# Designing a minibinder against a putative pre-16S rRNA nuclease

## The target and its site

The target is a putative pre-16S rRNA nuclease from Candidatus Magasanikbacteria, and the chain used here may be a single domain of it.

Target sequence: MYPILGIDYGTARIGCAIADAATHIPLPHATIQVKTKEDAFARIVRMVSDERIATVVVGLPLGQEGKETPMSAKAHAFGEELKQKINANVVFEDERYTSRMGKEASNPKEQRTKGNADQRAAMFIVERFIGRL

The starting design is a 77-residue minibinder.

Starting sequence: NNEDDERRKRELDYFIKKVKGYYAKKKKQLKNAQKKLRKSKSKKKRKALKAKIASIKKQMKRASGHIAEAKEERAEI

Predicted starting complex, target first:
């Protein structure tokens, strides 16, 4: 089941974190700036191959009482399409409230801060998945 | 608002603690690999251990960077 890749999906940015087989501790890995859907898929597929990922965990930012939101629907569709492109297992993690910094960054420092937050969100997604096993 | 700021601080504090734990585990792995290198006589084995040591040092530097960035962000809240 390890290594595990966690995905915090967003339309502008995708946060990534990896829990390696040696430590089982998820850490920030990368943030993908989304130009096109196809480019984002290609970059994730390459990451799965390069890091030899066994399991991909996609966070679903659900609403109150687990109700689907527009973003959770997009995250789910992303994960379902990803299943068709990789050999790793793709699973979904029901999210509690995930802090997301919102709109586009206006300068390099802000972009780095938002990207770091996305990666930390992905780390927490993996942590939750591991914790409920 | 104040509740959002306090939540962000708690999340950053938890993150820092978690990555410090990772760093400590890697530091122990480094110490063990360095000990094995000092005992090894095989040129092939010593080369592999040096590569492992370099990799562990890179992982520790990356973890330190994550901690430093999180502390900077926390200080700005």
């Amino acid at each position: 089941m390890y290594p595990i890749l966690g995905i915090d999906y967003g339309t502008a940015r995708i946060g990534c974190a990896i829990a390696d087989a040696a430590t089982h501790i998820p850490l920030p890995h990368a943030t993908i700036q989304v130009k096109t859907k196809e480019d984002a898929f290609a970059r994730i597929v390459r990451m799965v191959s390069d890091e030899r990922i066994a399991t991909v965990v996609v966070g679903l930012p659900l609403g109150q009482e687990g109700k689907e939101t527009p973003m959770s629907a997009k995250a789910h569709a992303f994960g379902e399409e990803l299943k068709q492109k990789i050999n790793a297992n793709v699973v979904f993690e029901d999210e509690r409230y995930t802090s997301r910094m919102g709109k586009e960054a206006s300068n390099p420092k802000e972009q780095r801060t938002k990207g770091n937050a996305d990666q930390r969100a992905a780390m927490f997604i993996v942590e939750r998945f591991i914790g409920r096993l | 608002n104040n509740e959002d700021d306090e939540r962000r601080k708690r999340e950053l504090d938890y993150f820092i603690k978690k990555v410090k734990g990772y760093y400590a585990k890697k530091k122990k792995q480094l110490k063990n690999a360095q000990k094995k290198l000092r005992k090894s006589k095989s040129k092939k084995k010593r080369k592999a251990l040096k590569a492992k040591i370099a990799s562990i040092k890179k992982q520790m530097k990356r973890a330190s960077g994550h901690i430093a960035e999180a502390k900077e962000e926390r200080a700005e809240i």

The site combines a loop (D20, A22, T23, I25, P26), the strand that follows it (L27, P28, H29) and a helical face (K109, R112, T113, N116, R120, M123, F124, E127, R128). The binder meets it with two helices. Helix 1 extends from the helical face to the loop, while helix 2 contacts the strand and the stretch from K109 to R120.

All structures and binding effects described here are computed, not measured. Each design carries one or more binder mutations and is compared with the working design, the best one up to that point.

## The helical face

K18I, in helix 1, increases predicted affinity and gives the new working design. The lysine packs on target M123 and forms a salt bridge with E127, whereas isoleucine keeps only the packing. Farther along the binder, K25 now touches target T23 and K26 pairs with target D20. A branched hydrocarbon beside methionine appears to be worth more here than the ion pair.

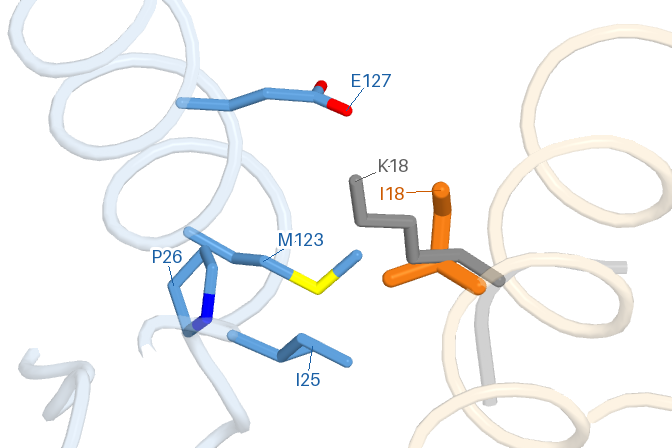
K18I is shown with target I25, P26, M123 and E127, with the old side chain in gray, the new one in orange and target residues in blue. Each close-up shows one of several predicted models, with close polar atoms joined by dashes; the text goes by what most predictions agree on, which may be fewer bonds.

E69R, in helix 2, decreases predicted affinity sharply and is discarded. Glutamate hydrogen-bonds to target N116, which arginine only grazes. The mutation also brings positive charge toward a surface rich in arginine, a likely further cost.

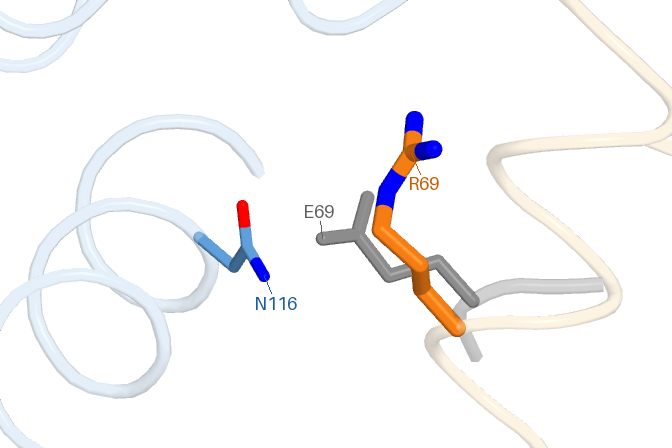
E69R is shown with target N116.

With E73K, one helical turn away, predicted affinity decreases steeply. E73 packs on target T113 and forms a salt bridge with R120. The lysine cannot be placed reliably, so its contacts are uncertain, but it cannot replace an acid as the partner of R120. E73 stays.

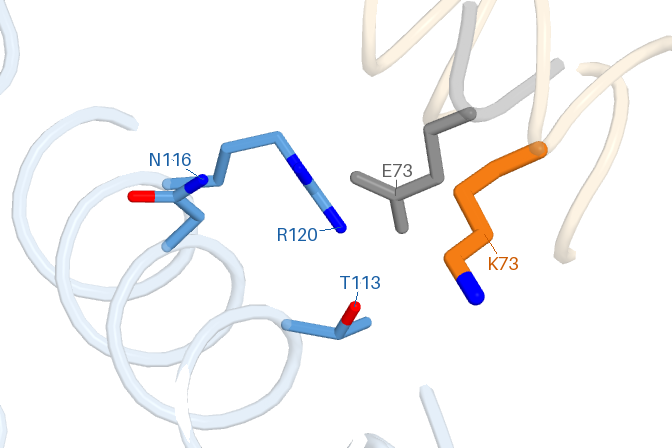
E73K is shown with target T113, N116 and R120.

I18A causes a large decrease in predicted affinity, and isoleucine is retained. Alanine hardly reaches target M123, against which isoleucine packs. Being nonpolar is evidently insufficient, and the side chain probably needs enough bulk to span the gap.

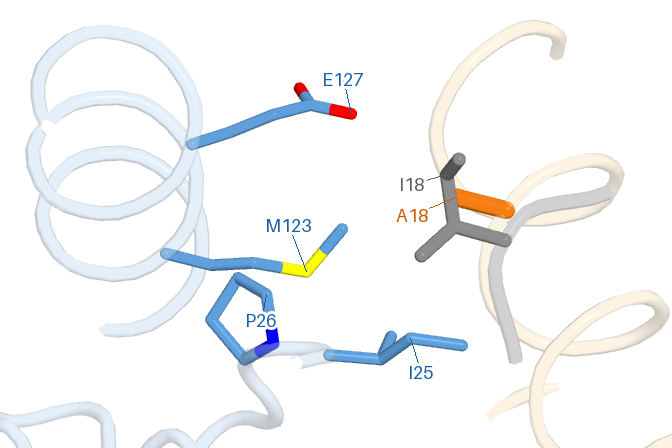
I18A is shown with target I25, P26, M123 and E127.

## The loop and the helices beside it

K25F+Q29T decreases predicted affinity and is not kept. In the working design, binder K25 packs on target T23 and I25 and hydrogen-bonds to the T23 backbone, while binder Q29 bonds to the backbone of A22. F25 retains only the T23 packing, T29 makes no lasting contact, and binder K26 loses its packing on T23. The loop seems to suit long side chains that can donate hydrogen bonds, although the two mutations cannot be judged separately.

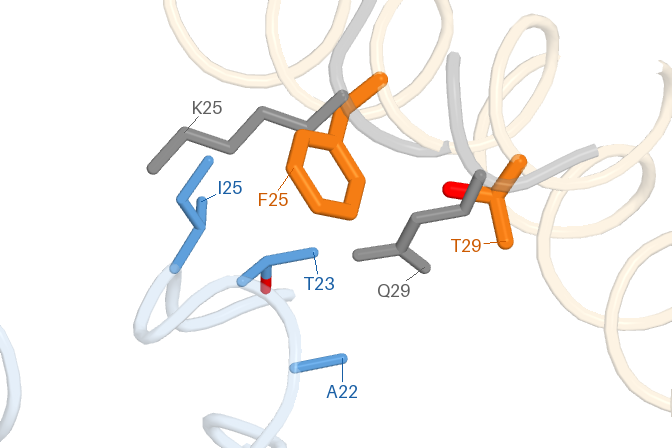
K25F+Q29T is shown with target A22, T23 and I25.

Predicted affinity decreases greatly with L12E+F15L, so neither mutation is adopted. E12 packs on target R120 as leucine does and adds a salt bridge. L15 touches the same target residues as phenylalanine (P28, R120 and M123), and binder R62 gains a hydrogen bond to target H29. These contacts do not explain the decrease. Leucine may fill the space less well than a ring, or a charge at position 12 may be costly to bury.

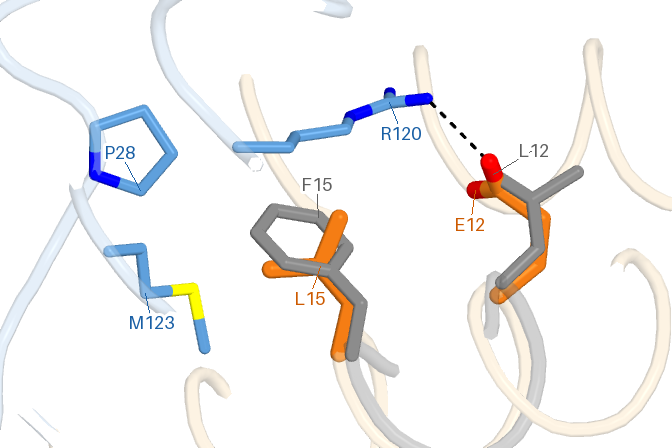
L12E+F15L is shown with target P28, R120 and M123.

E73F likewise brings a large decrease in predicted affinity and is set aside. The ring packs on target T113 and R120 but cannot form glutamate's salt bridge. Together with E73K, this suggests that R120 needs a negative partner here and that packing does not substitute for one.

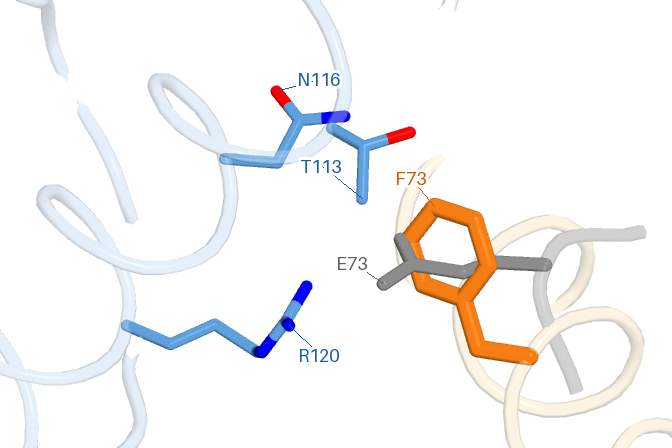
E73F is shown with target T113, N116 and R120.

For Y14F+E69Q, predicted affinity decreases, leaving the working design in place. F14 still packs on target F124 and E127 but lacks the hydroxyl that bonds to E127. Q69 only brushes target N116, losing the hydrogen bond made by glutamate. Binder E11 gains packing on F124. Either lost bond could contribute to the result.

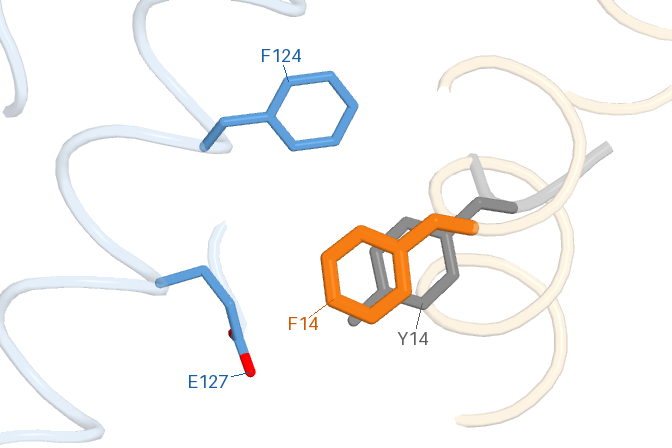
Y14F, from Y14F+E69Q, is shown with target F124 and E127.

## The strand and the R120 region

V19M+H66I strongly decreases predicted affinity and is dropped. Methionine packs on target L27, as valine does, but isoleucine gives up the contact between histidine and target P28. Binder E69 gains a salt bridge to target R112, while binder K26 loses its bridge to D20. Losing the P28 contact is a plausible cause, though crowding by the longer methionine cannot be excluded.

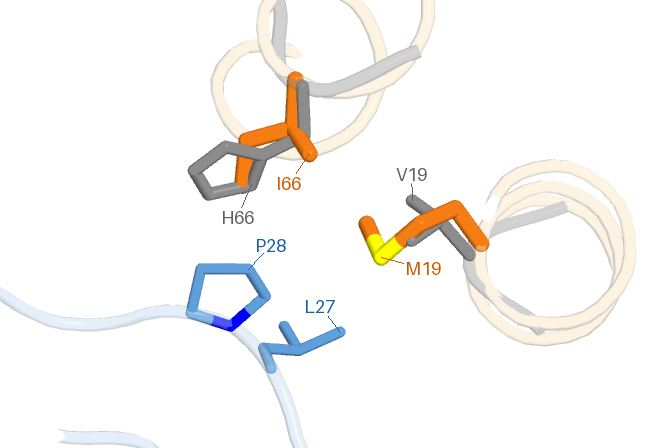
V19M+H66I is shown with target L27 and P28.

E73S decreases predicted affinity by a wide margin, and glutamate again remains. Serine makes no persistent contact with target T113 or R120, and binder K25 loses its packing on target T23. Basic, aromatic and small polar replacements all fare poorly, which points to their shared lack of a carboxylate.

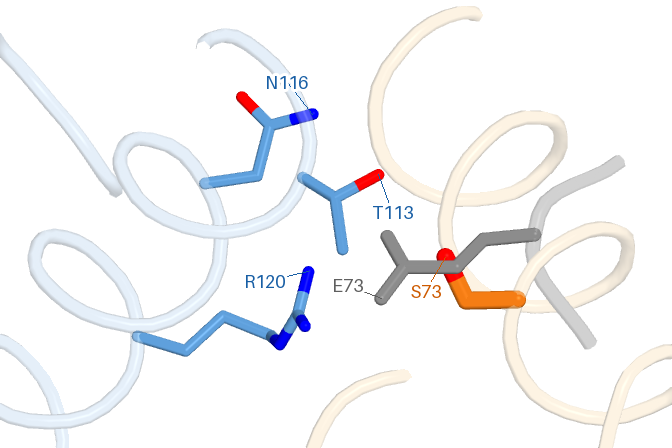
E73S is shown with target T113, N116 and R120.

With H66F, predicted affinity increases, and the mutation enters the working design. Histidine packs only on target P28, whereas phenylalanine also reaches L27. A broad, nonpolar ring probably covers this hydrophobic part of the strand better. The binder also gains the E69 bridge to target R112 and loses the K26 bridge to target D20. The same exchange occurs in V19M+H66I, so it is unlikely to explain the increase by itself.

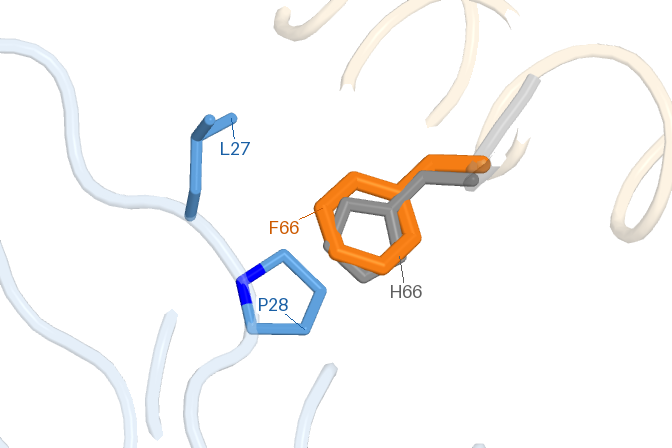
H66F is shown with target L27 and P28.

R8E+F15Y leaves predicted affinity essentially unchanged and is not carried forward. Neither arginine nor glutamate at position 8 holds a steady contact with the target. Y15 preserves the packing on target P28, R120 and M123, and binder E73 adds a hydrogen bond to target N116 without evident benefit.

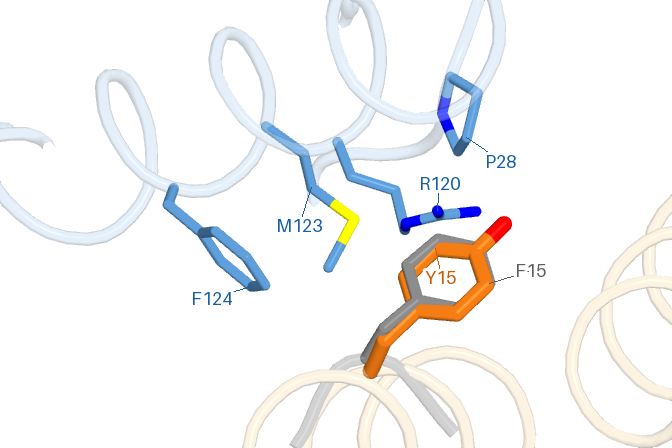
F15Y, from R8E+F15Y, is shown with target P28, R120, M123 and F124.

F15Y alone also has no appreciable effect on predicted affinity, so phenylalanine stays. Both rings pack on target P28, R120 and M123, and the hydroxyl appears to be tolerated without contributing. Comparison with the preceding design suggests that R8E is close to neutral too.

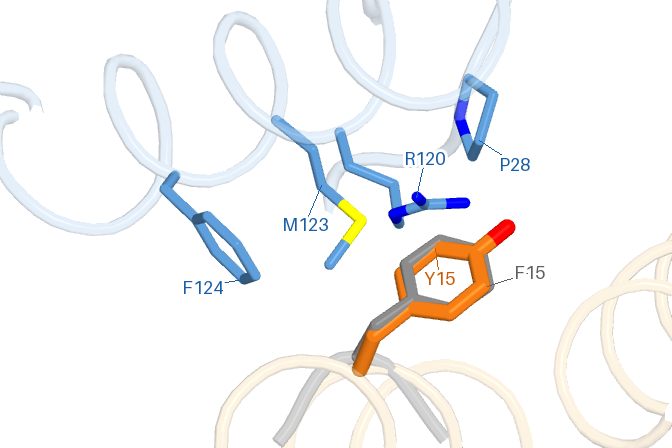
F15Y is shown with target P28, R120, M123 and F124.

## The center and rim of the site

R8L+Y14R increases predicted affinity, and both mutations join the working design. R14 keeps the packing on target F124 and replaces tyrosine's hydrogen bond to E127 with a salt bridge. L8 makes marginal contact with target R120, and binder I18 gains packing on F124. Arginine's long stem and charged tip suit an aromatic residue next to an acid, but this design does not show which mutation supplies the gain.

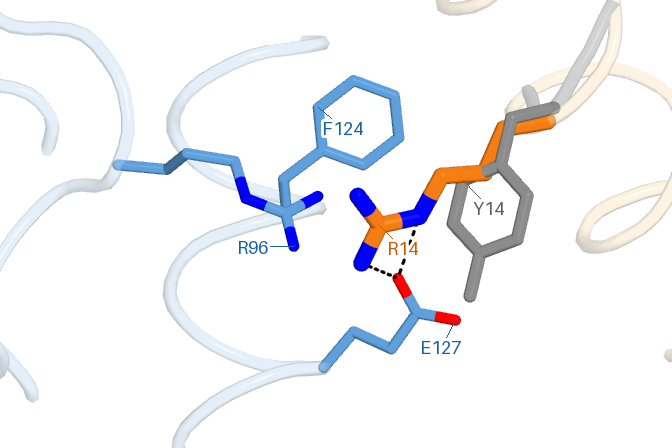
Y14R, from R8L+Y14R, is shown with target R96, F124 and E127.

Predicted affinity decreases with F15Y+R62Q, which is not retained. Y15 again preserves the ring's contacts. Arginine at position 62 hydrogen-bonds to the backbone of target P28, whereas the shorter glutamine has no stable contact. Because F15Y alone is neutral in the previous working design, R62Q is the likelier cause.

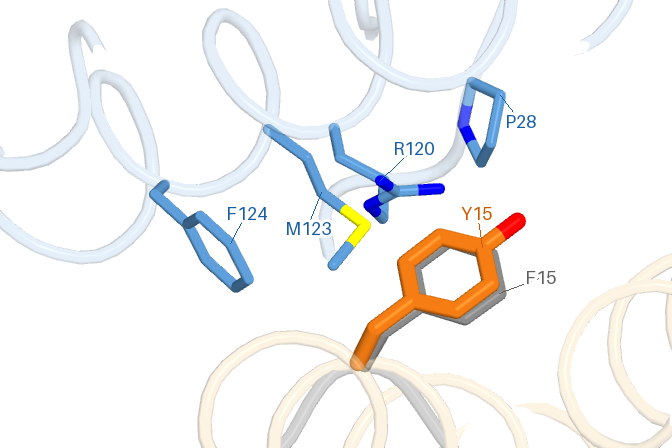
F15Y, from F15Y+R62Q, is shown with target P28, R120, M123 and F124.

F66P+E69Q produces a large decrease in predicted affinity and is discarded. Proline touches target P28 but loses L27, and it may also distort helix 2. Q69 packs on target N116 but makes neither glutamate's hydrogen bond to it nor the salt bridge to R112. Binder R62 gains packing and a hydrogen bond at target H29. In helix 1, however, I18 loses target F124 and E127, and Q29 loses its bond to the target A22 backbone. These distant changes suggest that the binder sits differently, although neither mutation can be singled out.

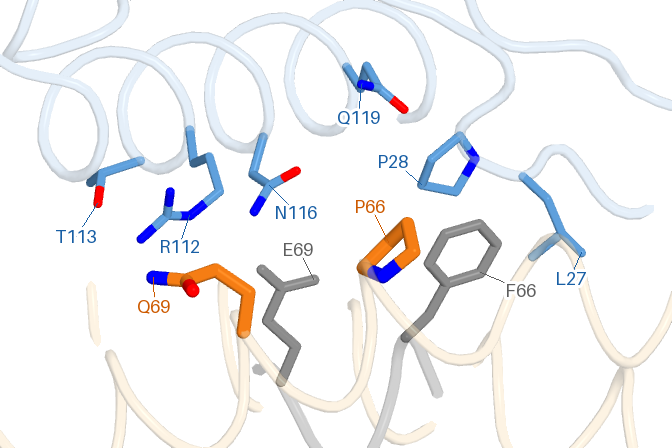
F66P+E69Q is shown with target L27, P28, R112, T113, N116 and Q119.

After R14H, predicted affinity stays about level, and arginine is kept. Histidine packs on target F124 and E127 and hydrogen-bonds to E127 in place of the salt bridge. A full positive charge therefore seems unnecessary at this position, which also cautions against crediting the earlier gain to that bridge.

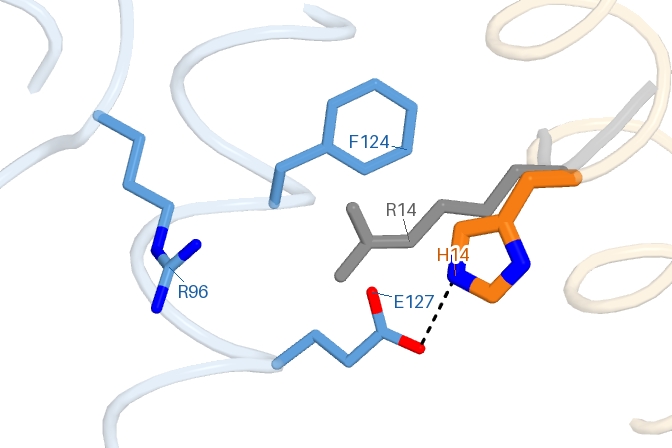
R14H is shown with target R96, F124 and E127.

K17R+K26R increases predicted affinity and becomes the working design. Position 17 has no steady target contact with either side chain. R26 keeps lysine's packing on target T23 and adds a salt bridge to D20, while binder Y22 gains a hydrogen bond to the same aspartate. These bonds offer the most direct explanation, though an indirect effect of K17R remains possible.

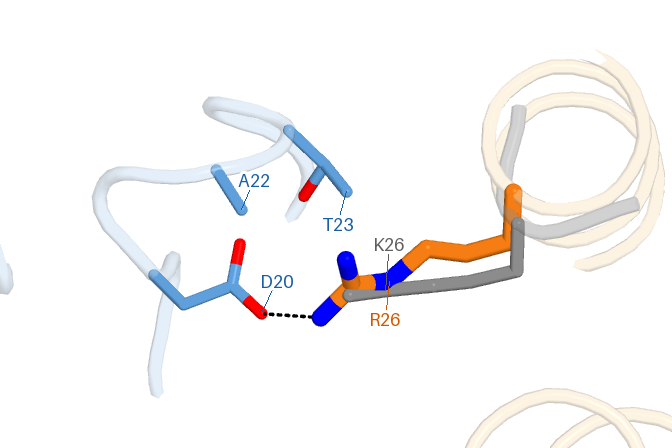
K26R, from K17R+K26R, is shown with target D20, A22 and T23.

## The complete interface

The best design overall carries R8L+Y14R+K17R+K18I+K26R+H66F. Its predicted affinity is far higher than that of the starting design, and its interface is modelled with confidence.

Final sequence: NNEDDERLKRELDRFIRIVKGYYAKRKKQLKNAQKKLRKSKSKKKRKALKAKIASIKKQMKRASGFIAEAKEERAEI

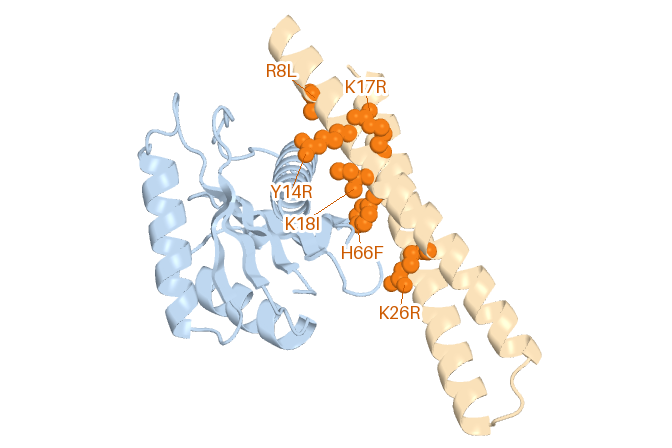
The final complex is shown with the target in pale blue, the binder in pale orange and the side chains that differ from the start as orange spheres.

## What this target wants from a binder

The predictions favor a nonpolar center with well-matched polar groups around it. In the center, binder I18 packs on target M123 and F124, and binder F66 covers target L27 and P28. Phenylalanine or tyrosine at position 15 lies against target P28, R120 and M123. Binder L12, V19 and Y22 extend this packing, though none is tested alone.

Toward the basic part of the helical face, the predictions favor acids: binder E73 for target R120, and binder E69 for target N116 and, in some models, R112. Position 14 suits a side chain that packs on target F124 and bonds to E127. Arginine and histidine do comparably well there, with arginine lying near the like charge of target R128. Long hydrogen-bond donors appear to suit the loop and strand, where binder K25, Q29 and R62 bond to the target backbone and binder R26 and Y22 engage target D20.

The clearest changes to avoid are shrinking position 18 to alanine, reversing the charge at 69 and removing the acid at 73. Paired mutations also argue, less directly, against giving up the rings at 15 and 66, placing proline in helix 2 or losing the bonds to the target backbone. An added salt bridge does not by itself ensure higher predicted affinity, and at position 18 the predictions prefer nonpolar packing to one.